# Substitutions in a nanobody designed against SixA

The starting design was a 126-residue nanobody modelled against the bacterial phosphohistidine phosphatase SixA, with its CDR3 lying along one of the target's strands. All structures and binding outcomes here were computed, and none was measured.

Target sequence: MVVLVQHGKAKSEEEDPERGLKDEGFYETEKVARFLQNILKPSKIFCSMKKRAVQTAEVIAKILGGEIEKLDYINPLDDPKKVLPLCDESQEKVFVIVGHLPHLANLLKELTGSDCVSLKYSSFCALDKIEGKWKILWFITPDIINSSDFHSKFKKNF

Starting nanobody: QVQLVESGGGLVQAGGSLRLSCAVSGRSVSRYNVGWFRQAPGKEREFVATIIPNSDFALYADSVKGRFTISRDTAKNMVFLQMNSLKIEDTALYYCAVLALAFSGGGFEVLSYDYWGQGTQVTVSS

Folding the sequences together gives this model.
Amino acid sequence: MVVLVQHGKAKSEEEDPERGLKDEGFYETEKVARFLQNILKPSKIFCSMKKRAVQTAEVIAKILGGEIEKLDYINPLDDPKKVLPLCDESQEKVFVIVGHLPHLANLLKELTGSDCVSLKYSSFCALDKIEGKWKILWFITPDIINSSDFHSKFKKNF
Amino acid sequence: QVQLVESGGGLVQAGGSLRLSCAVSGRSVSRYNVGWFRQAPGKEREFVATIIPNSDFALYADSVKGRFTISRDTAKNMVFLQMNSLKIEDTALYYCAVLALAFSGGGFEVLSYDYWGQGTQVTVSS
């Protein structure tokens, strides 16, 4: 299983030359990760060298566990095909990849042949290779988790 | 590789109960969104229920809420649909399938359906 995560909302270069996460970026990433505590157990969390990706990965590791490994080939304009061997290595393990647009969107298209989801800040898109093809299992954005309808629907069946 | 087999259909009187089973091979049910769908004669296939991977959370169509309960047994790699207070309108061919789900600003939606079973017939008589 591979889970693609776009880094959380980041400061502008004017606010922070390293473009670390905004408070909202931390909060939204934390919300999705806490929702996933019963669903997702990462073995590895890969992230780019960019501060916003590293900080996002650290939030995920704190809540869900997993070892962080930084990669130098998942920057915004890098070739998504270089990530395909890493995705195939996951097999029955759970790999999280924290990266950027447009790279993650191009990677998603490379894996599935489709762009049926639009990645957002702190969104999590889970994929698995089923019968030789990568398929989306689920996709979650932080804005749905704040919805009263979302929480109500989940609690109704408990 | 991945195969789903439905069982437990039959003839039942209105107000009765029936339990459907979906046996999944090739992958663990704890990893997939497995859901139930149904198709009545002359109608389109409709969503009935699904269970969220590695959780006790389930989603239901409004037409079956409070009457149907979805559950899983990870040890047997099975998903179940308990159908209570059955109505004539519940008469259909029931399928299980693997789903892709999205949870975004508009709620939830089913993105795709894969690995359909053969189906099991449920017939509710008056």

Numbering runs sequentially along each chain and follows no antibody scheme. In CDR3, Leu101 and Phe103 made backbone hydrogen bonds with target Leu137, Phe139 and Thr141, and the Phe103 ring sat among target Ile140, Ile144, Phe150 and Phe154. CDR1 Arg31 formed salt bridges with target Glu92 and Asp128, while CDR2 leaned on target Phe154. Each variant was built on the best design so far, the incumbent, and compared with it.

## L101Y

With L101Y applied, predicted binding was about maintained. CDR3 Tyr101 kept the backbone bonds to target Leu137 and Phe139 and added packing against Trp138. That brought no clear benefit, so the starting design remained the incumbent.

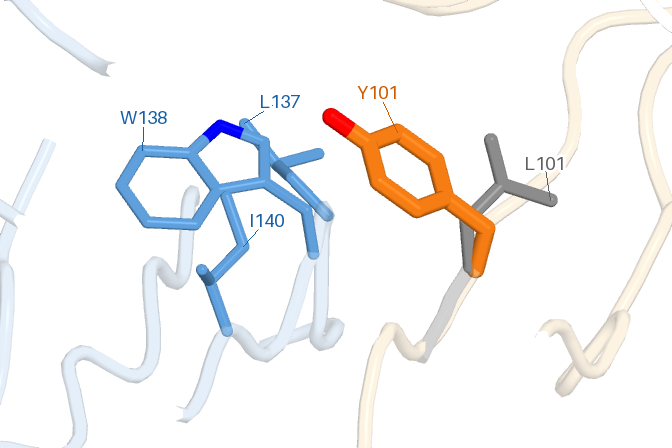
L101Y beside target Leu137, Trp138 and Ile140, with the old side chain gray, the new one orange and target residues blue. In every panel, a dashed line is a polar contact in that particular model; some don't hold up in repeat predictions, and the text doesn't count them.

## R31K/G107P

The computed outcome for R31K/G107P was strongly negative for binding. Arg31 had bridged two target carboxylates, Glu92 and Asp128, whereas CDR3 Gly107 had only grazed target Ile144. The variant could not be placed reliably. Lysine may not reproduce arginine's branched hydrogen bonding, and proline may distort the loop, but neither was tested alone.

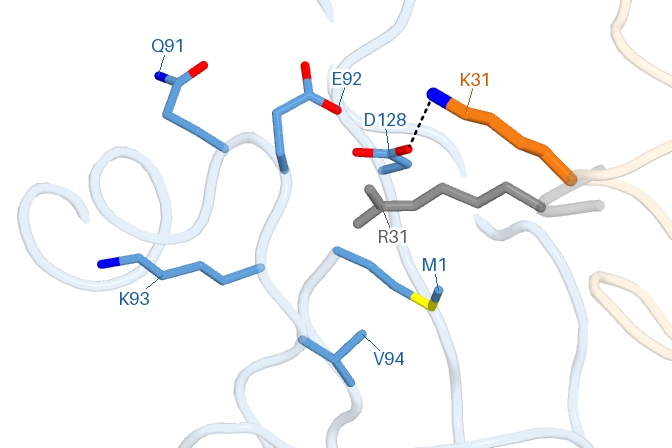
R31K near target Gln91, Glu92 and Asp128.

## L99I/G107L

Relative to the incumbent, L99I/G107L made the predicted interaction much weaker. These CDR3 positions had lightly brushed target Leu137 and Ile144, respectively, and no trustworthy pose emerged afterwards. Such marginal contacts did not explain so large a loss.

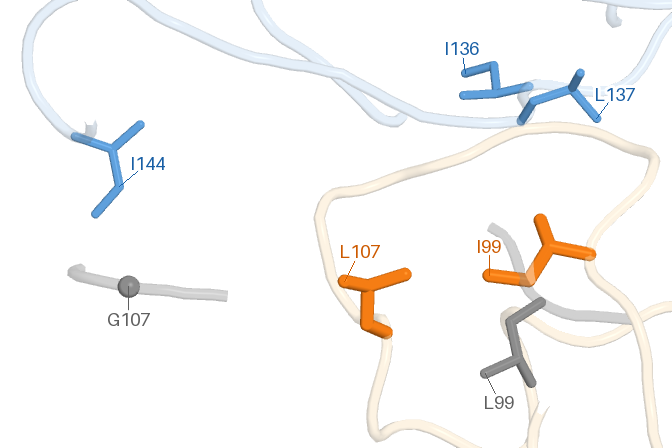
L99I/G107L laid onto the earlier design's pose, with target Ile136, Leu137 and Ile144.

## N54G/D56P

N54G/D56P was predicted to be a wash. In CDR2, position 54 stayed at the fringe of target Asn38 and Ile39, and position 56 traded a faint contact with target Asn157 for one with Lys155. Both remained peripheral, and neither substitution was kept.

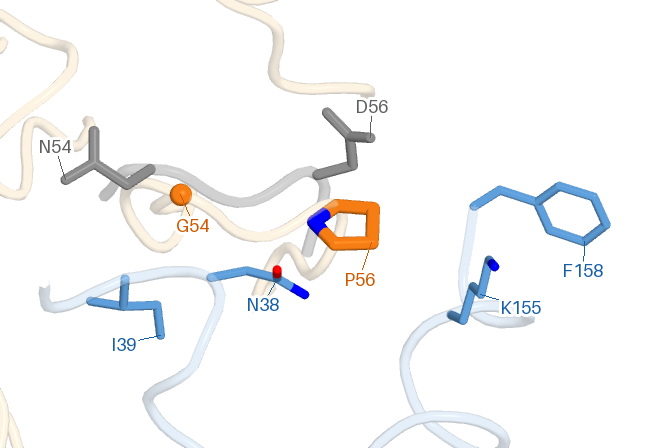
N54G/D56P with target Asn38, Ile39, Lys155 and Phe158.

## F57Y/S104W

Predicted affinity for the F57Y/S104W variant went down. CDR2 Tyr57 still rested on target Phe154, and CDR3 Trp104 reached target Phe139 as well as Thr141, which serine had already touched. The contacts did not account for the decline, though the added hydroxyl or the bulky indole may have been awkward to accommodate.

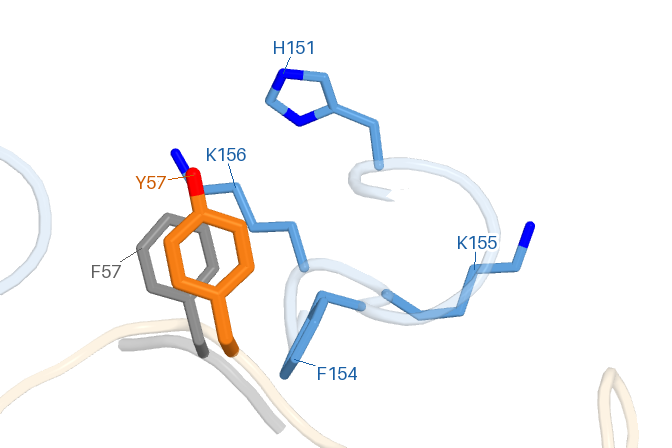
F57Y beside target His151, Phe154, Lys155 and Lys156.

## L111V

With L111V applied, modelled binding was reduced. CDR3 Leu111 had made only glancing contact with target Val117 and Ile136, yet the valine variant had no dependable pose. Leucine may have supported the loop's shape in a way that a shorter, beta-branched residue could not.

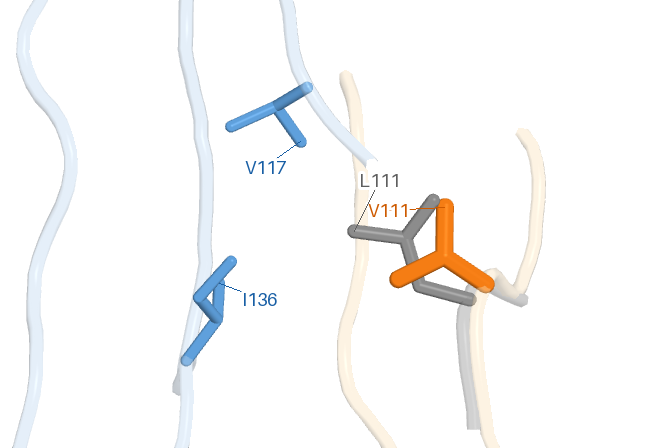
L111V near target Val117 and Ile136.

## F103V

Computed against the incumbent, F103V was strongly negative for binding. Binder Phe103 had combined strand pairing with packing among target Ile140, Ile144, Phe150 and Phe154. With valine, the binding mode became uncertain, probably because so small a side chain could not span this hydrophobic cluster.

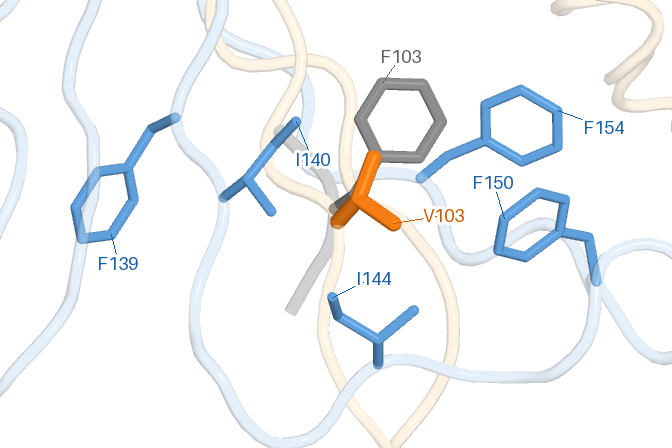
F103V among target Phe139, Ile140, Ile144, Phe150 and Phe154.

## G107R

G107R made the predicted interaction neither clearly stronger nor weaker, and was not kept. Arginine, like glycine, merely skimmed target Ile144, while binder Ser104 gained a hydrogen bond to target Thr141. Position 107 could therefore accept a large side chain, so losing glycine was unlikely to be the whole explanation for the earlier pairs involving it.

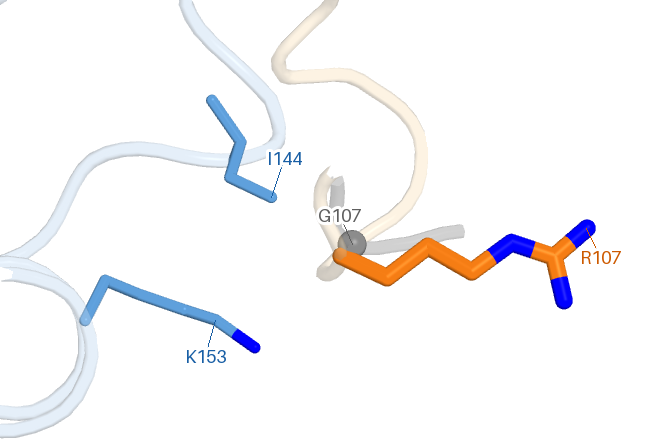
G107R near target Ile144 and Lys153.

## L101V

L101V came out of the modelling as a probable wash. Like tyrosine, valine preserved the backbone bonds to target Leu137 and Phe139 and added contact with Trp138. Three differently shaped side chains performed alike, suggesting that this position worked mainly through its backbone.

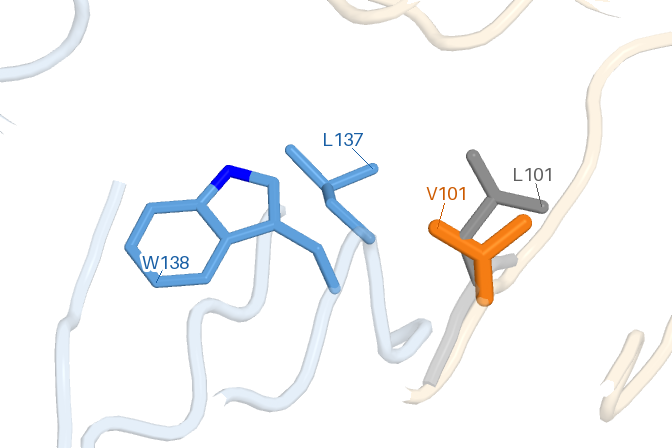
L101V beside target Leu137 and Trp138.

## D114N

Predicted affinity for the D114N variant stayed about the same. CDR3 Asp114 lost its salt bridge to target Lys135, leaving asparagine loosely beside that lysine and Ile136. The bridge apparently contributed little, as often happens when water competes for the charges. The starting design was still the incumbent.

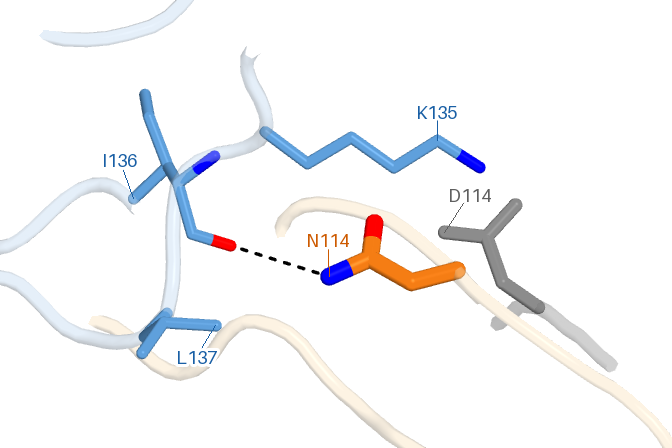
D114N with target Lys135, Ile136 and Leu137.

## Y113A

With Y113A applied, predicted binding was enhanced, and this variant became the incumbent. CDR3 Tyr113 had had no consistent partner on the target, but the pose shifted and Ala113 met target Phe158. Framework Phe37 also reached Phe158, framework Phe47 met target Phe154, and CDR2 Phe57 met target Phe150. Removing the ring plausibly made room for the target's aromatic C-terminal segment to settle against the nanobody.

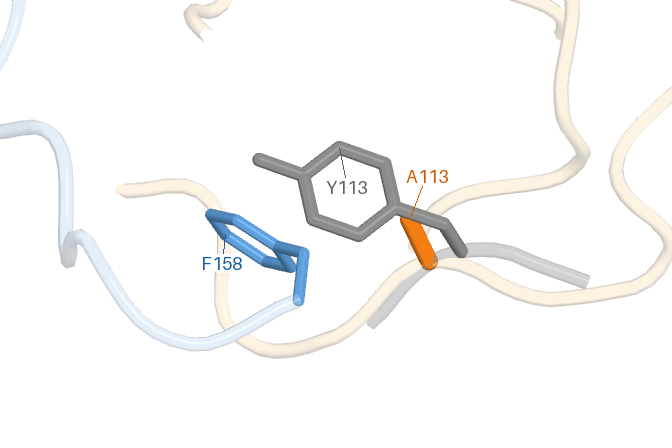
Y113A beside target Phe158.

## S55Q

The computed outcome for S55Q against the new incumbent was negative. CDR2 Ser55 had lightly touched target Ile39, whereas glutamine found no lasting contact. Contacts were gained elsewhere, but binder Lys65 lost its hydrogen bond to the backbone of target Phe150. The longer polar side chain may have fitted poorly beside the isoleucine.

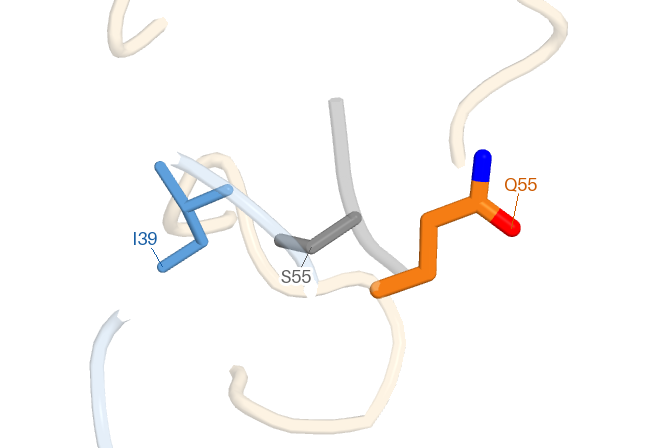
S55Q near target Ile39.

## V110F

Relative to the incumbent, V110F weakened the modelled interaction. CDR3 Val110 had lain against both target Phe154 and Phe158. Phenylalanine kept the first and added a backbone hydrogen bond to target Asn157, but lost Phe158. Its bulk may have disturbed the packing gained with Y113A.

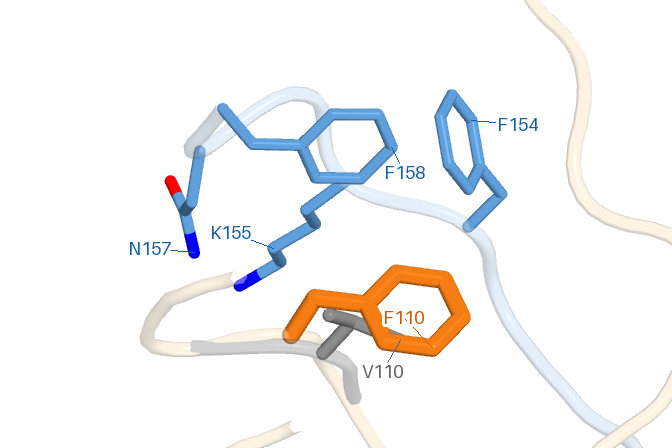
V110F with target Phe154, Lys155, Asn157 and Phe158.

## N33D

N33D was predicted to be a large impairment. CDR1 Asn33 had hydrogen-bonded to the backbone of target Leu137, and aspartate held no stable contact. Binder Phe108 also lost its backbone pairing with target His151. A likely cause was that aspartate lacks the amide's hydrogen-bond donor and put a charge beside the target strand.

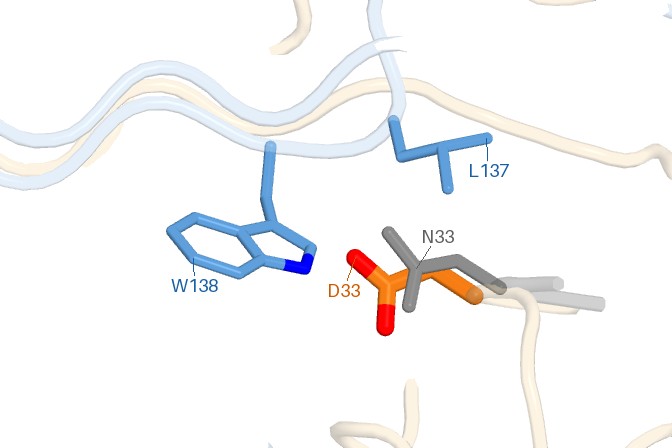
N33D beside target Leu137 and Trp138.

## A100V/G106K

Predicted affinity for the A100V/G106K variant fell sharply. CDR3 position 100 still touched target Ile136, but Lys106 exchanged glycine's backbone bond with target His151 for packing against Lys153. Binder Phe57 and Leu59 both lost target Phe150. The loop may have needed glycine's flexibility, although crowding by valine could not be excluded.

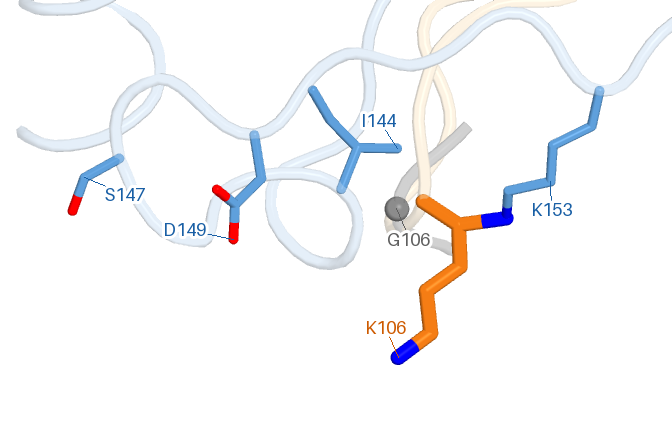
G106K near target Ile144, Ser147, Asp149 and Lys153.

## N54L

With N54L applied, predicted binding was greatly enhanced, and the substitution joined Y113A in the incumbent. Asn54 had hovered by target Asn38 and Ile39. Leucine instead packed against target Met1, and neighbouring binder Pro53 reached target Leu137. The gain came even though binder Phe103 lost contacts with target Thr141 and Ile144. Glycine at 54, alongside D56P, had changed little, so adding hydrophobic surface probably mattered more than removing the amide.

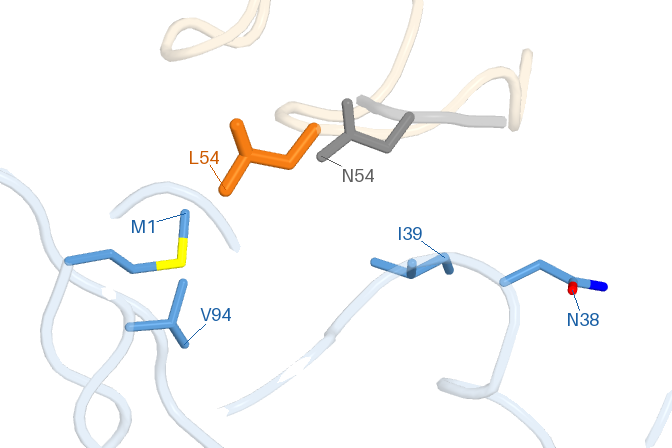
N54L with target Met1, Asn38, Ile39 and Val94.

## Y32L/A102L

The computed outcome for Y32L/A102L was positive, and both substitutions were kept. CDR1 Leu32 retained tyrosine's contact with target Ile130, while CDR3 Leu102 packed against target Phe139, which alanine had scarcely reached in the incumbent. Binder Phe103 regained its backbone bond to target Thr141 and added contact with Trp138. Better filling along the strand was a plausible cause, but neither substitution was isolated.

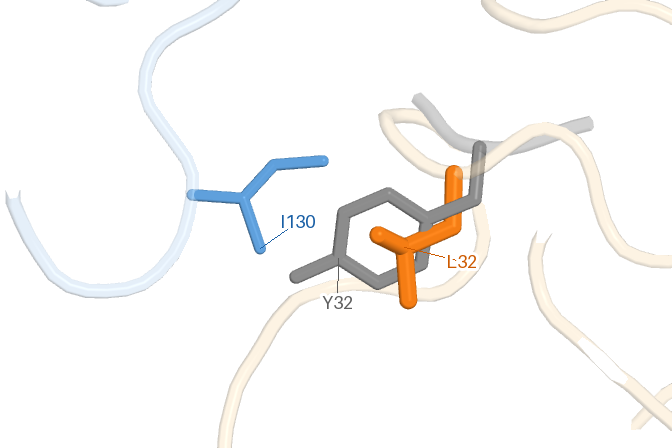
Y32L beside target Ile130.

## The resulting design

The best design overall carried Y32L/N54L/A102L/Y113A. It had a confidently modelled interface and was predicted to bind far better than the start.

Final nanobody: QVQLVESGGGLVQAGGSLRLSCAVSGRSVSRLNVGWFRQAPGKEREFVATIIPLSDFALYADSVKGRFTISRDTAKNMVFLQMNSLKIEDTALYYCAVLALLFSGGGFEVLSADYWGQGTQVTVSS

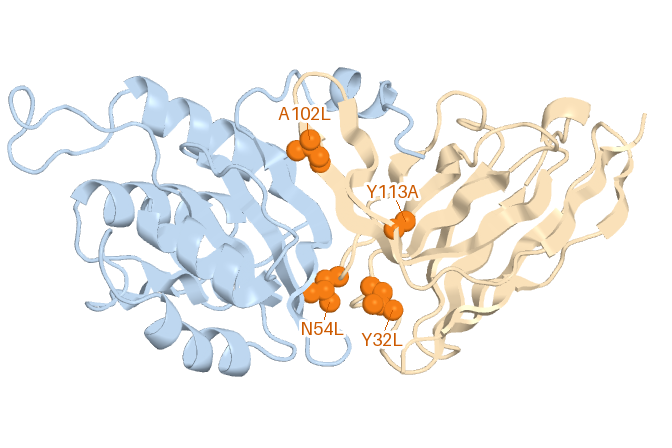
The whole final complex, with SixA pale blue, the nanobody pale orange and the side chains that differ from the start as orange spheres.

## What SixA wants from a binder

The predictions favored a CDR3 paired through the backbone of positions 101 and 103 with target Leu137, Phe139 and Thr141. Position 101 accepted varied side chains, while 103 preferred its aromatic ring to valine. In CDR1, they favored a neutral amide at 33 and, less certainly, arginine at 31 facing target Glu92 and Asp128.

Around that core, they favored hydrophobic side chains of suitable size: leucine at binder 54 against target Met1, leucines at 32 and 102 together against target Ile130 and Phe139, and small residues at 110 and 113 beside target Phe158. The charge at binder 114 appeared dispensable.

On the binder, the predictions argued against shrinking Phe103 or Leu111, putting an acid at 33, and enlarging Ser55 or Val110. Replacing Gly106, Leu99 or Ala100 also looked risky, though that evidence came only from double substitutions.